Substitutions in a nanobody designed against a Lachnospiraceae GNAT acetyltransferase

The target is a GNAT acetyltransferase from Lachnospiraceae, and the sequence used may represent one domain of the protein.

Target sequence: MLTYDDALNMNYYKKTTFSGWMENMRFKITKDTSDDGEDIFHAWIWQGPYIFDLVPAEKKIEHTEPFTEDGRKATVDWINKEFDSHLDLYGKKVCR

The site on the target includes strand residues F18 to M22, R26 and F27, and a largely nonpolar loop and helix segment from P49 to L54. Residues near both ends of the chain complete it. The binder is a nanobody (VHH) of 119 residues, and numbering is sequential along each chain, with no antibody scheme applied.

Starting design: EVQLVESGGGVVQPGGSLRLSCAASGSVFSKLVLYWYRQAAGIERELIATIEPDGSTEYVDSVKGRFTISRDNSENTMYLQMNSLRAEDTGLYYCAAALMEGFQTTDYWGQGTLVTVSS

Folding the sequences together gives this model.
């Protein structure tokens, strides 16, 4: 399971995207801007081993949260919840 | 930092064979998940084969039994042996890699090598 510390801190996301991989689940977390101009976390989940740029949008699940410490934690919680809810897709190991 | 360079593409007749190579720079080759993708004209890239650090392989159905992915950690090189080639195998073939460190992943792409299957 991904911890809040594993996902790194708010300062990381001001400059950098987190590309992640947990079992058969790949994910990406980045800082983005909402339609209203507010800073957000934008996250995607998809089945591994596929590389983000070549996975069609309809095969990725998206999630957004406010760009705050609570939003960071909510993004991590969402990733873990999706992992646990779909172990048939994500619990299978694809690399070691 | 990993750089990937493909070679071995060319023109071949249907039923023929080619062997593609992907040379990787850096000291982390043995840790990489390695991929071959291909792209025919007007179509998005598709994954065709993967090989994990432990040597486990996966193939898409359209190439099973005809293509073999392999890796040589002493040469920092991945290979794709392509046999019984068909016209529909024509396309750009891309080497790709993923390096995992904890939960973080870095993806790398090669430039592509062209394979043409025609009479």
């Amino acid at each position: 399971m991904l911890t809040y510390d594993d996902a790194l801190n708010m300062n990381y996301y001001k400059k950098t995207t987190f590309s992640g991989w947990m079992e058969n689940m790949r994910f990406k977390i980045t800082k983005d801007t909402s339609d209203d101009g507010e800073d957000i976390f934008h996250a995607w989940i998809w089945q591994g081993p596929y590389i983000f740029d070549l996975v069609p949008a309809e095969k990725k699940i998206e999630h957004t949260e406010p760009f705050t410490e609570d939003g960071r934690k909510a993004t991590v919680d969402w990733i873990n919840k999706e992992f646990d809810s779909h172990l048939d897709l994500y619990g299978k190991k694809v690399c070691r | 930092e990993v750089q990937l360079v493909e070679s071995g593409g060319g023109v071949v007749q249907p039923g023929g064979s080619l062997r593609l190579s992907c040379a990787a720079s850096g000291s982390v080759f043995s840790k990489l998940v390695l991929y071959w993708y291909r792209q025919a004209a007007g179509i998005e890239r598709e994954l065709i084969a993967t090989i994990e650090p432990d040597g486990s392989t996966e193939y898409v159905d359209s190439v099973k039994g005809r293509f073999t992915i392999s890796r040589d950690n002493s040469e920092n090189t991945m290979y794709l042996q392509m046999n019984s080639l068909r016209a529909e195998d024509t396309g750009l073939y891309y080497c790709a890699a993923a390096l995992m460190e904890g939960f973080q992943t870095t993806d790398y792409w090669g430039q592509g090598t062209l394979v043409t299957v025609s009479s």

At the start, the binder's CDR3 pairs backbone to backbone with target S19 and W21, and its D107 forms a salt bridge with target R26. Binder Y35 in CDR1 and framework residues Y37, R45, L47 and W109 cover the nonpolar segment. All structures and outcomes come from a model that predicts and scores the interface, not from laboratory measurement.

1. M100->K + F103->Y, both in CDR3, is predicted to improve binding and becomes the best design so far. The lysine lies against target W21, as the methionine does. The tyrosine retains the backbone hydrogen bond to W21 and the packing with target L2, D6 and M22, and it also reaches target M1, hydrogen bonding to its backbone. This trial alone cannot divide the credit.

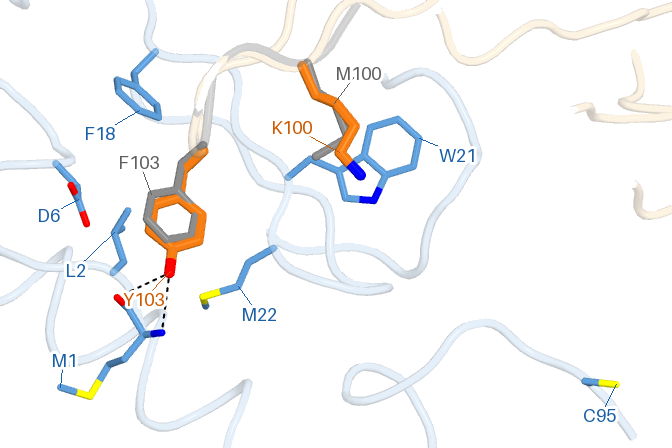
Binder M100->K + F103->Y, with old side chains in gray, new ones in orange, and target residues including M1, L2, D6, W21 and M22 in blue. Throughout, dashed lines are the polar contacts of just the one model drawn; some don't hold up in repeat predictions, and the text doesn't count them.

2. D107->L in CDR3 scores far below the best design so far and is dropped. The aspartate pairs with target R26 and touches I51, whereas the leucine variant cannot be placed reliably on the target. Leucine has a similar branched shape but no charge, which suggests that the salt bridge is an important anchor.

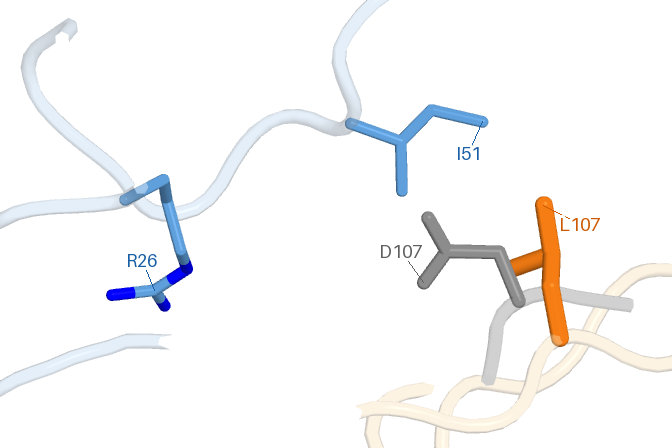
Binder D107->L beside target R26 and I51.

3. Y103->F, a reversion in CDR3, leaves the prediction essentially unchanged, and Y103 stays. Removing the hydroxyl costs the hydrogen bond to target M1, but the ring still meets M1, L2, D6 and M22. That bond therefore seems dispensable, and the gain in trial 1 probably owes more to binder K100.

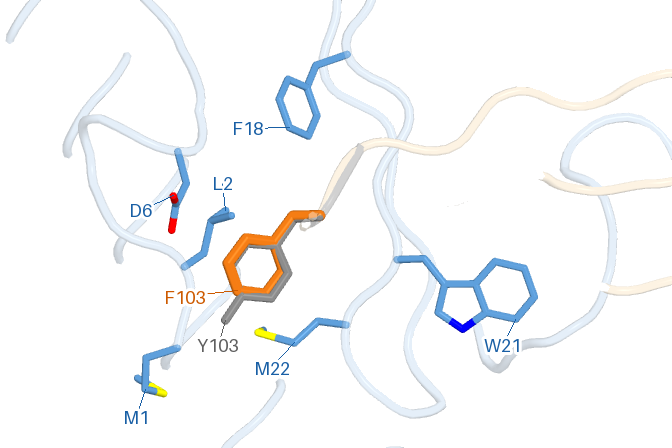
Binder Y103->F among target M1, L2, D6, W21 and M22.

4. G102->P + T105->D in CDR3 is computed to be strongly unfavorable and is rejected. Beforehand, the glycine grazes target W21, while the threonine rests on that ring and pairs with the backbone of target S19. The variant has no dependable modelled position. Proline may distort the loop, or aspartate may bring a poorly tolerated charge against the ring.

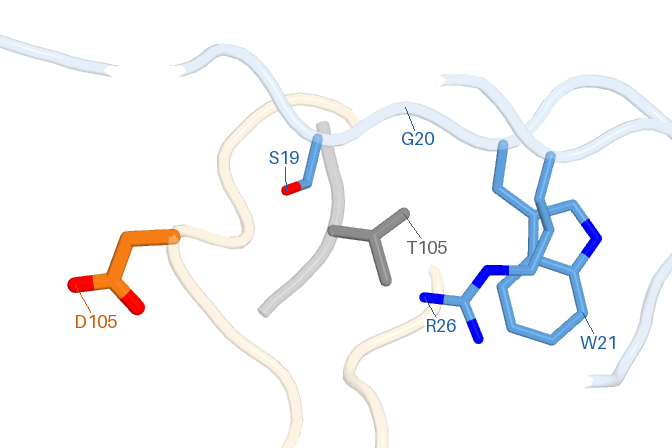
Binder T105->D, overlaid on the earlier design's pose, with target S19, G20, W21 and R26.

5. E52->F in CDR2 comes out ahead in the prediction and is carried forward. The glutamate has no consistent partner, but the phenylalanine settles against target P49, and nearby binder D54 gains contact with target R96. Aromatic rings pack well against proline, so the benefit plausibly comes from extending the nonpolar interface into CDR2.

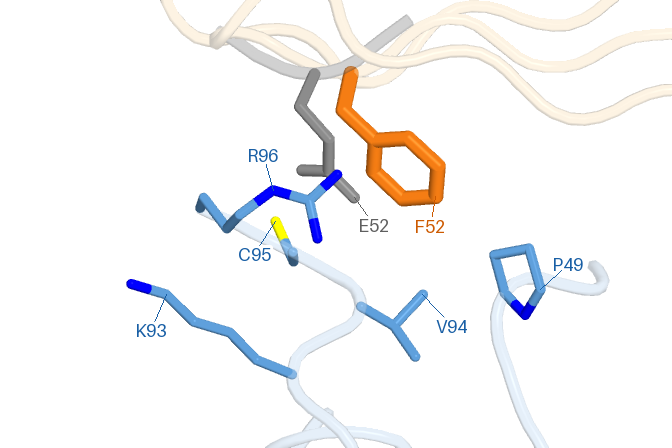
Binder E52->F with target P49 and K93 to R96.

6. Y35->L + D107->E, in CDR1 and CDR3, is far inferior by the score and is not kept. The leucine still touches target P49 but lacks the tyrosine's hydrogen bond to that backbone and its contact with I51. Binder L47 gains contact with P49 as binder F52 loses it. The glutamate preserves the salt bridge to target R26, so the contacts point toward position 35, although the longer acid may also carry a cost.

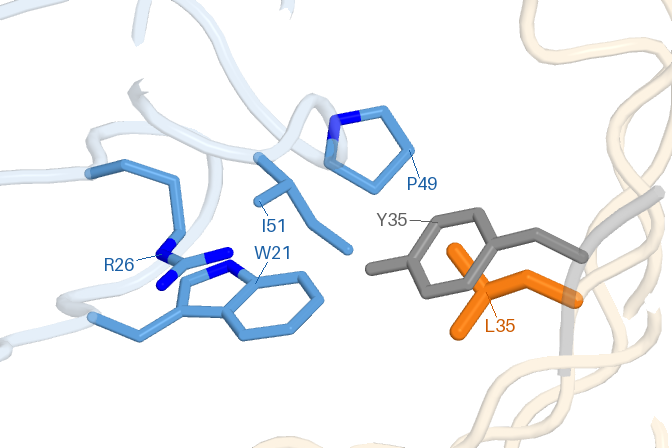
Binder Y35->L near target W21, R26, P49 and I51.

7. S56->D + G102->V, in CDR2 and CDR3, is predicted to impair binding severely and is discarded. In the best design so far, the serine hydrogen bonds to target R96 and the glycine only brushes target W21. The variant's placement is too uncertain to assign contacts. As in trial 4, the loop may need glycine's flexibility, but neither trial changes binder G102 alone.

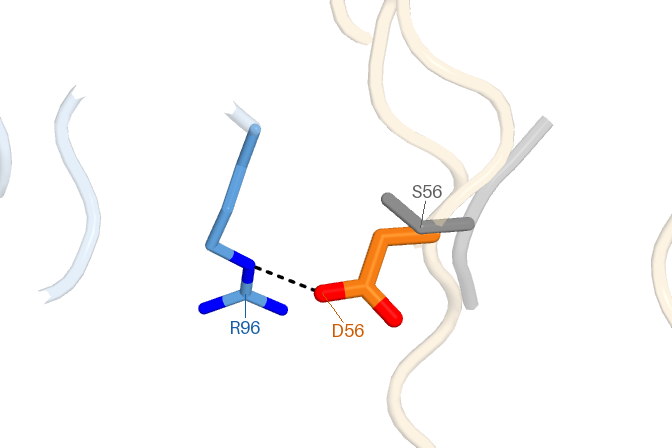
Binder S56->D next to target R96.

8. With F52->L + E58->D in CDR2, the variant scores below the best design so far, which stands. The leucine gives up the ring's packing on target P49 and merely skims V94, and the shorter acid loses the glutamate's faint contacts with both. Binder T50 now meets P49 and binder Y35 bonds to target R26, evidently without making up the difference.

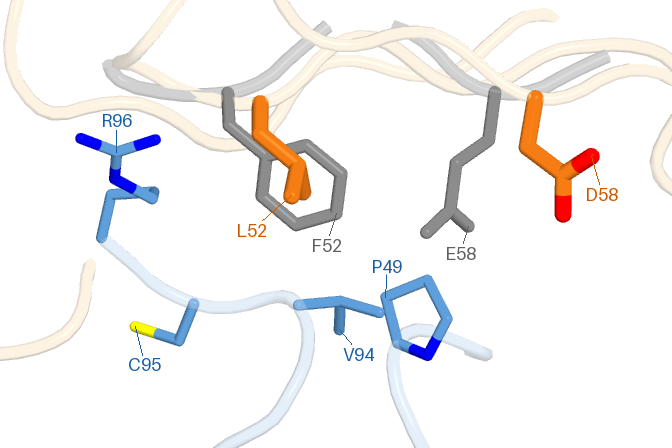
Binder F52->L + E58->D with target P49, V94, C95 and R96.

9. Y35->I in CDR1 is computed to be unfavorable, so the tyrosine remains. Isoleucine hardly reaches target P49, makes no hydrogen bond to its backbone and misses I51. Binder F52 again loses contact with P49. This single substitution suggests that hydrophobicity is not enough here, and that the tyrosine's reach or hydroxyl matters.

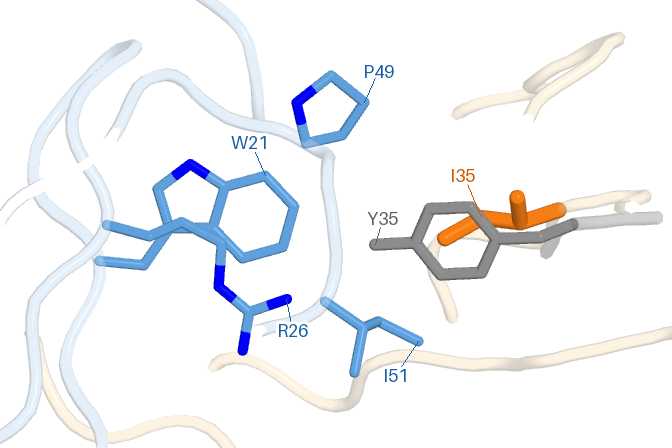
Binder Y35->I with target W21, R26, P49 and I51.

10. Y35->V + S56->R, in CDR1 and CDR2, comes out far behind in the prediction and is set aside. The small valine holds none of the tyrosine's contacts with target P49 and I51. The arginine trades the serine's hydrogen bond to target R96 for a glancing contact with V94. Both losses may contribute, as may repulsion between the new arginine and R96.

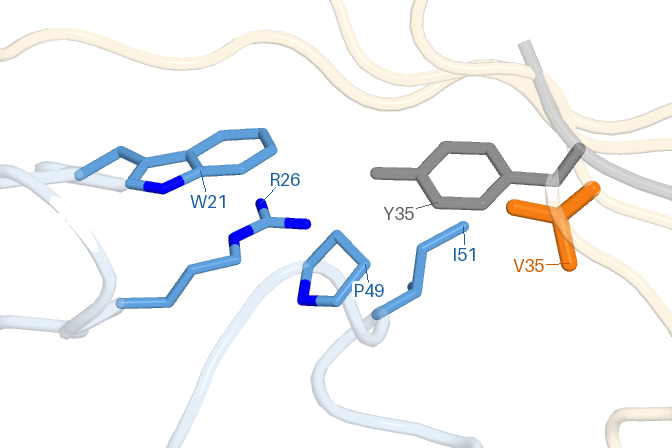
Binder Y35->V alongside target W21, R26, P49 and I51.

11. A96->I, at the base of CDR3, is superior by the score and joins the best design so far. Alanine scarcely reaches target I51, whereas the larger isoleucine packs against it, probably filling spare room at the nonpolar patch. Binder Y35 also gains a hydrogen bond to target R26, while binder D107 loses contact with I51 but keeps its salt bridge.

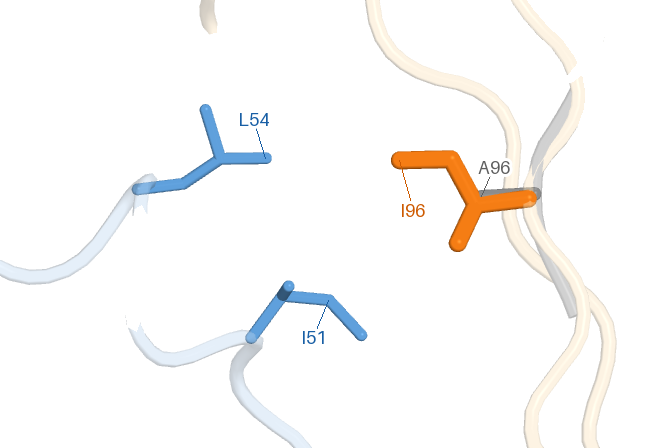
Binder A96->I beside target I51 and L54.

12. K100->E in CDR3 is predicted to impair binding greatly, and the lysine is retained. Lysine lies on target W21, but the glutamate variant yields no trustworthy complex. A long, positive side chain suits the electron-rich face of tryptophan, whereas a carboxylate suits it poorly and might also be repelled by nearby target E23.

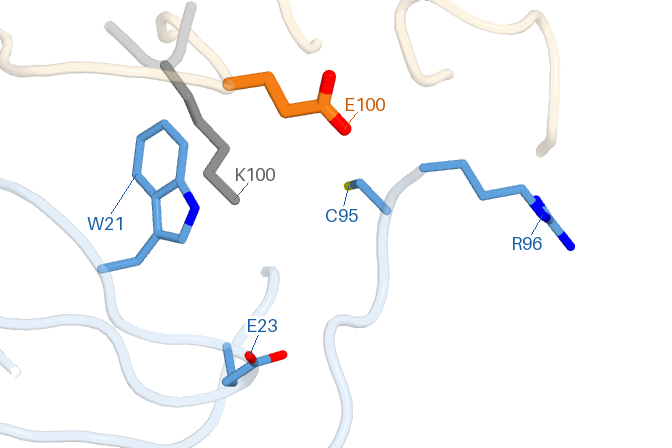
Binder K100->E with target W21, E23, C95 and R96.

13. V33->N + E58->D, in CDR1 and CDR2, is inferior by the score and is not adopted. Asparagine keeps the valine's contact with target W21 but presents a polar group to the ring. Binder E58 by now forms a salt bridge with target R96, which the shorter aspartate loses. Either change could explain the decline, which occurs despite added contacts from binder K100 to target C95 and binder D107 to target I51.

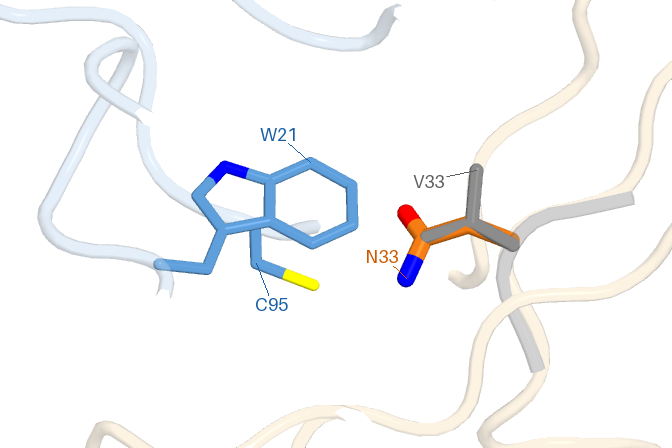
Binder V33->N near target W21 and C95.

14. A98->T + Y103->I in CDR3 is computed to be favorable, and both substitutions are carried forward. Where alanine only approaches target W21 and R26, threonine packs against the first and hydrogen bonds to the second. Isoleucine gives up target M1 and D6, keeps L2, M22 and the backbone bond to W21, and reaches F27. Binder T105 adds a bond to the backbone of target S19 and contact with G20. Either substitution could account for the gain.

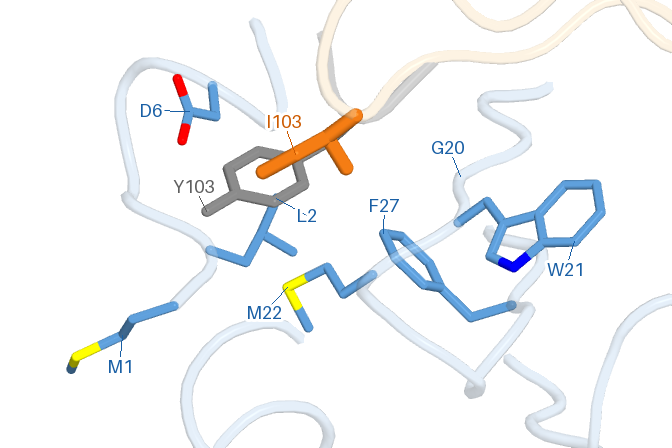
Binder Y103->I among target M1, L2, D6, W21, M22 and F27.

15. D107->I in CDR3 scores far below the best design so far and is rejected. Isoleucine cannot replace the aspartate's salt bridge to target R26, and no reliable arrangement of the complex emerges. Together with trial 2, this suggests that the position needs a negative charge, even when binder Y35 and T98 also offer R26 hydrogen bonds.

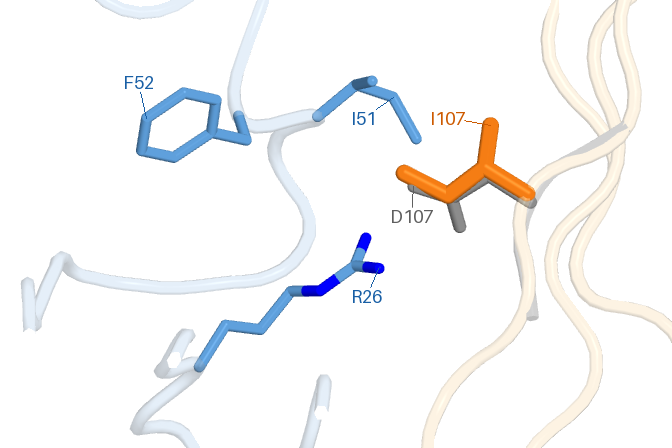
Binder D107->I, overlaid on the earlier design's pose, with target R26, I51 and F52.

16. F52->Y in CDR2 comes out about level in the prediction, so the phenylalanine stays. Both rings lie against target R96, while the tyrosine contacts target W21 in place of P49, and binder D107 regains target I51. Either aromatic residue appears to serve, with no evident benefit from the hydroxyl.

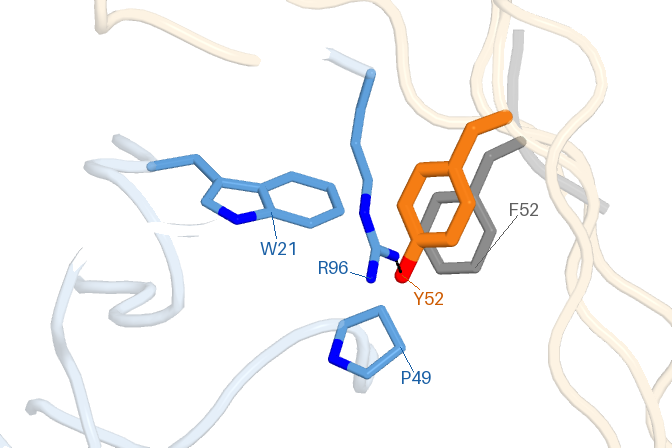
Binder F52->Y with target W21, P49 and R96.

17. K100->R in CDR3 is computed to be roughly neutral and is not carried forward. Arginine rests on target W21 as lysine does. Set beside the methionine and glutamate variants, this is consistent with a preference for a long, positive side chain of either kind.

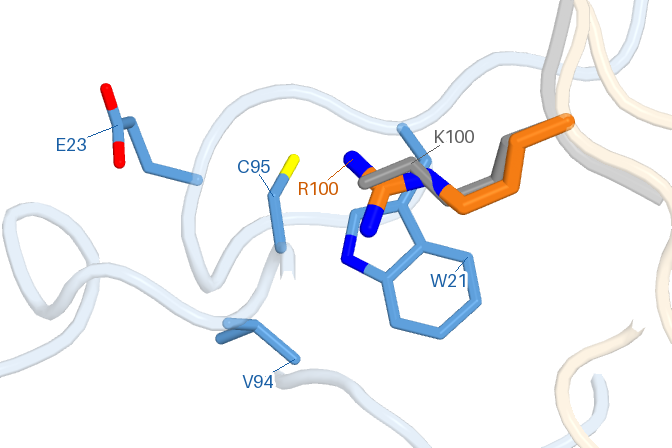
Binder K100->R near target W21, E23, V94 and C95.

18. I103->V in CDR3 scores on a par with the best design so far, which keeps its isoleucine. Valine makes the same contacts with target L2, M22 and F27 and retains the backbone bond to W21, so isoleucine's extra carbon seems to add little.

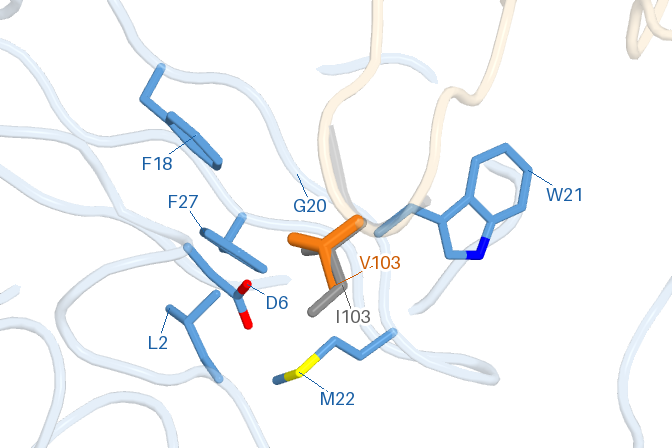
Binder I103->V among target L2, W21, M22 and F27.

The best design overall is that of trial 14, which scores far above the start and has a confidently predicted interface. It carries E52->F + A96->I + A98->T + M100->K + F103->I.

Final design: EVQLVESGGGVVQPGGSLRLSCAASGSVFSKLVLYWYRQAAGIERELIATIFPDGSTEYVDSVKGRFTISRDNSENTMYLQMNSLRAEDTGLYYCIATLKEGIQTTDYWGQGTLVTVSS

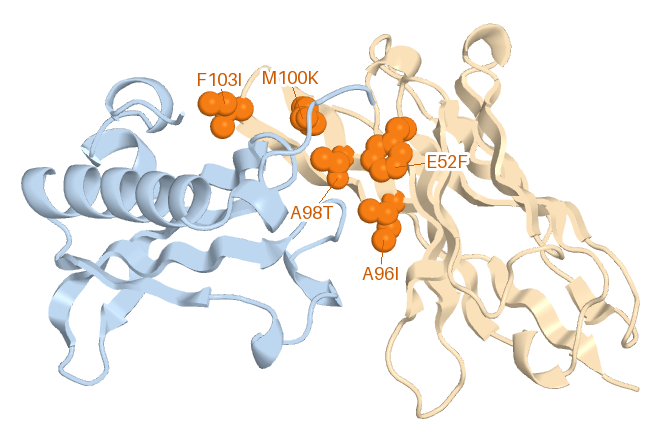
The whole final complex, with the target in pale blue, the binder in pale orange and side chains that differ from the start as orange spheres.

Against this target, the predictions favor a binder whose CDR3 pairs with the backbone at target S19 and W21 while its side chains surround target W21 and R26. For R26, that means an aspartate at binder position 107 and a tyrosine at 35, which also bonds to the backbone of target P49. For W21, it means lysine or arginine at binder position 100. Binder V33, T98 and T105 also line this ring, although none is tested alone. Binder position 103 accommodates aromatic or branched nonpolar side chains, all of which keep the backbone bond.

Around target P49 to L54, the predictions favor nonpolar coverage: an aromatic ring at binder position 52 and isoleucine at 96, alongside the unvaried framework residues Y37, R45, L47 and W109. They disfavor a nonpolar residue at 107, an acid at 100 and a smaller aliphatic residue at 35. Replacing binder G102 or S56, or shortening binder E58, the partner of target R96, also looks risky, but that evidence comes only from paired substitutions.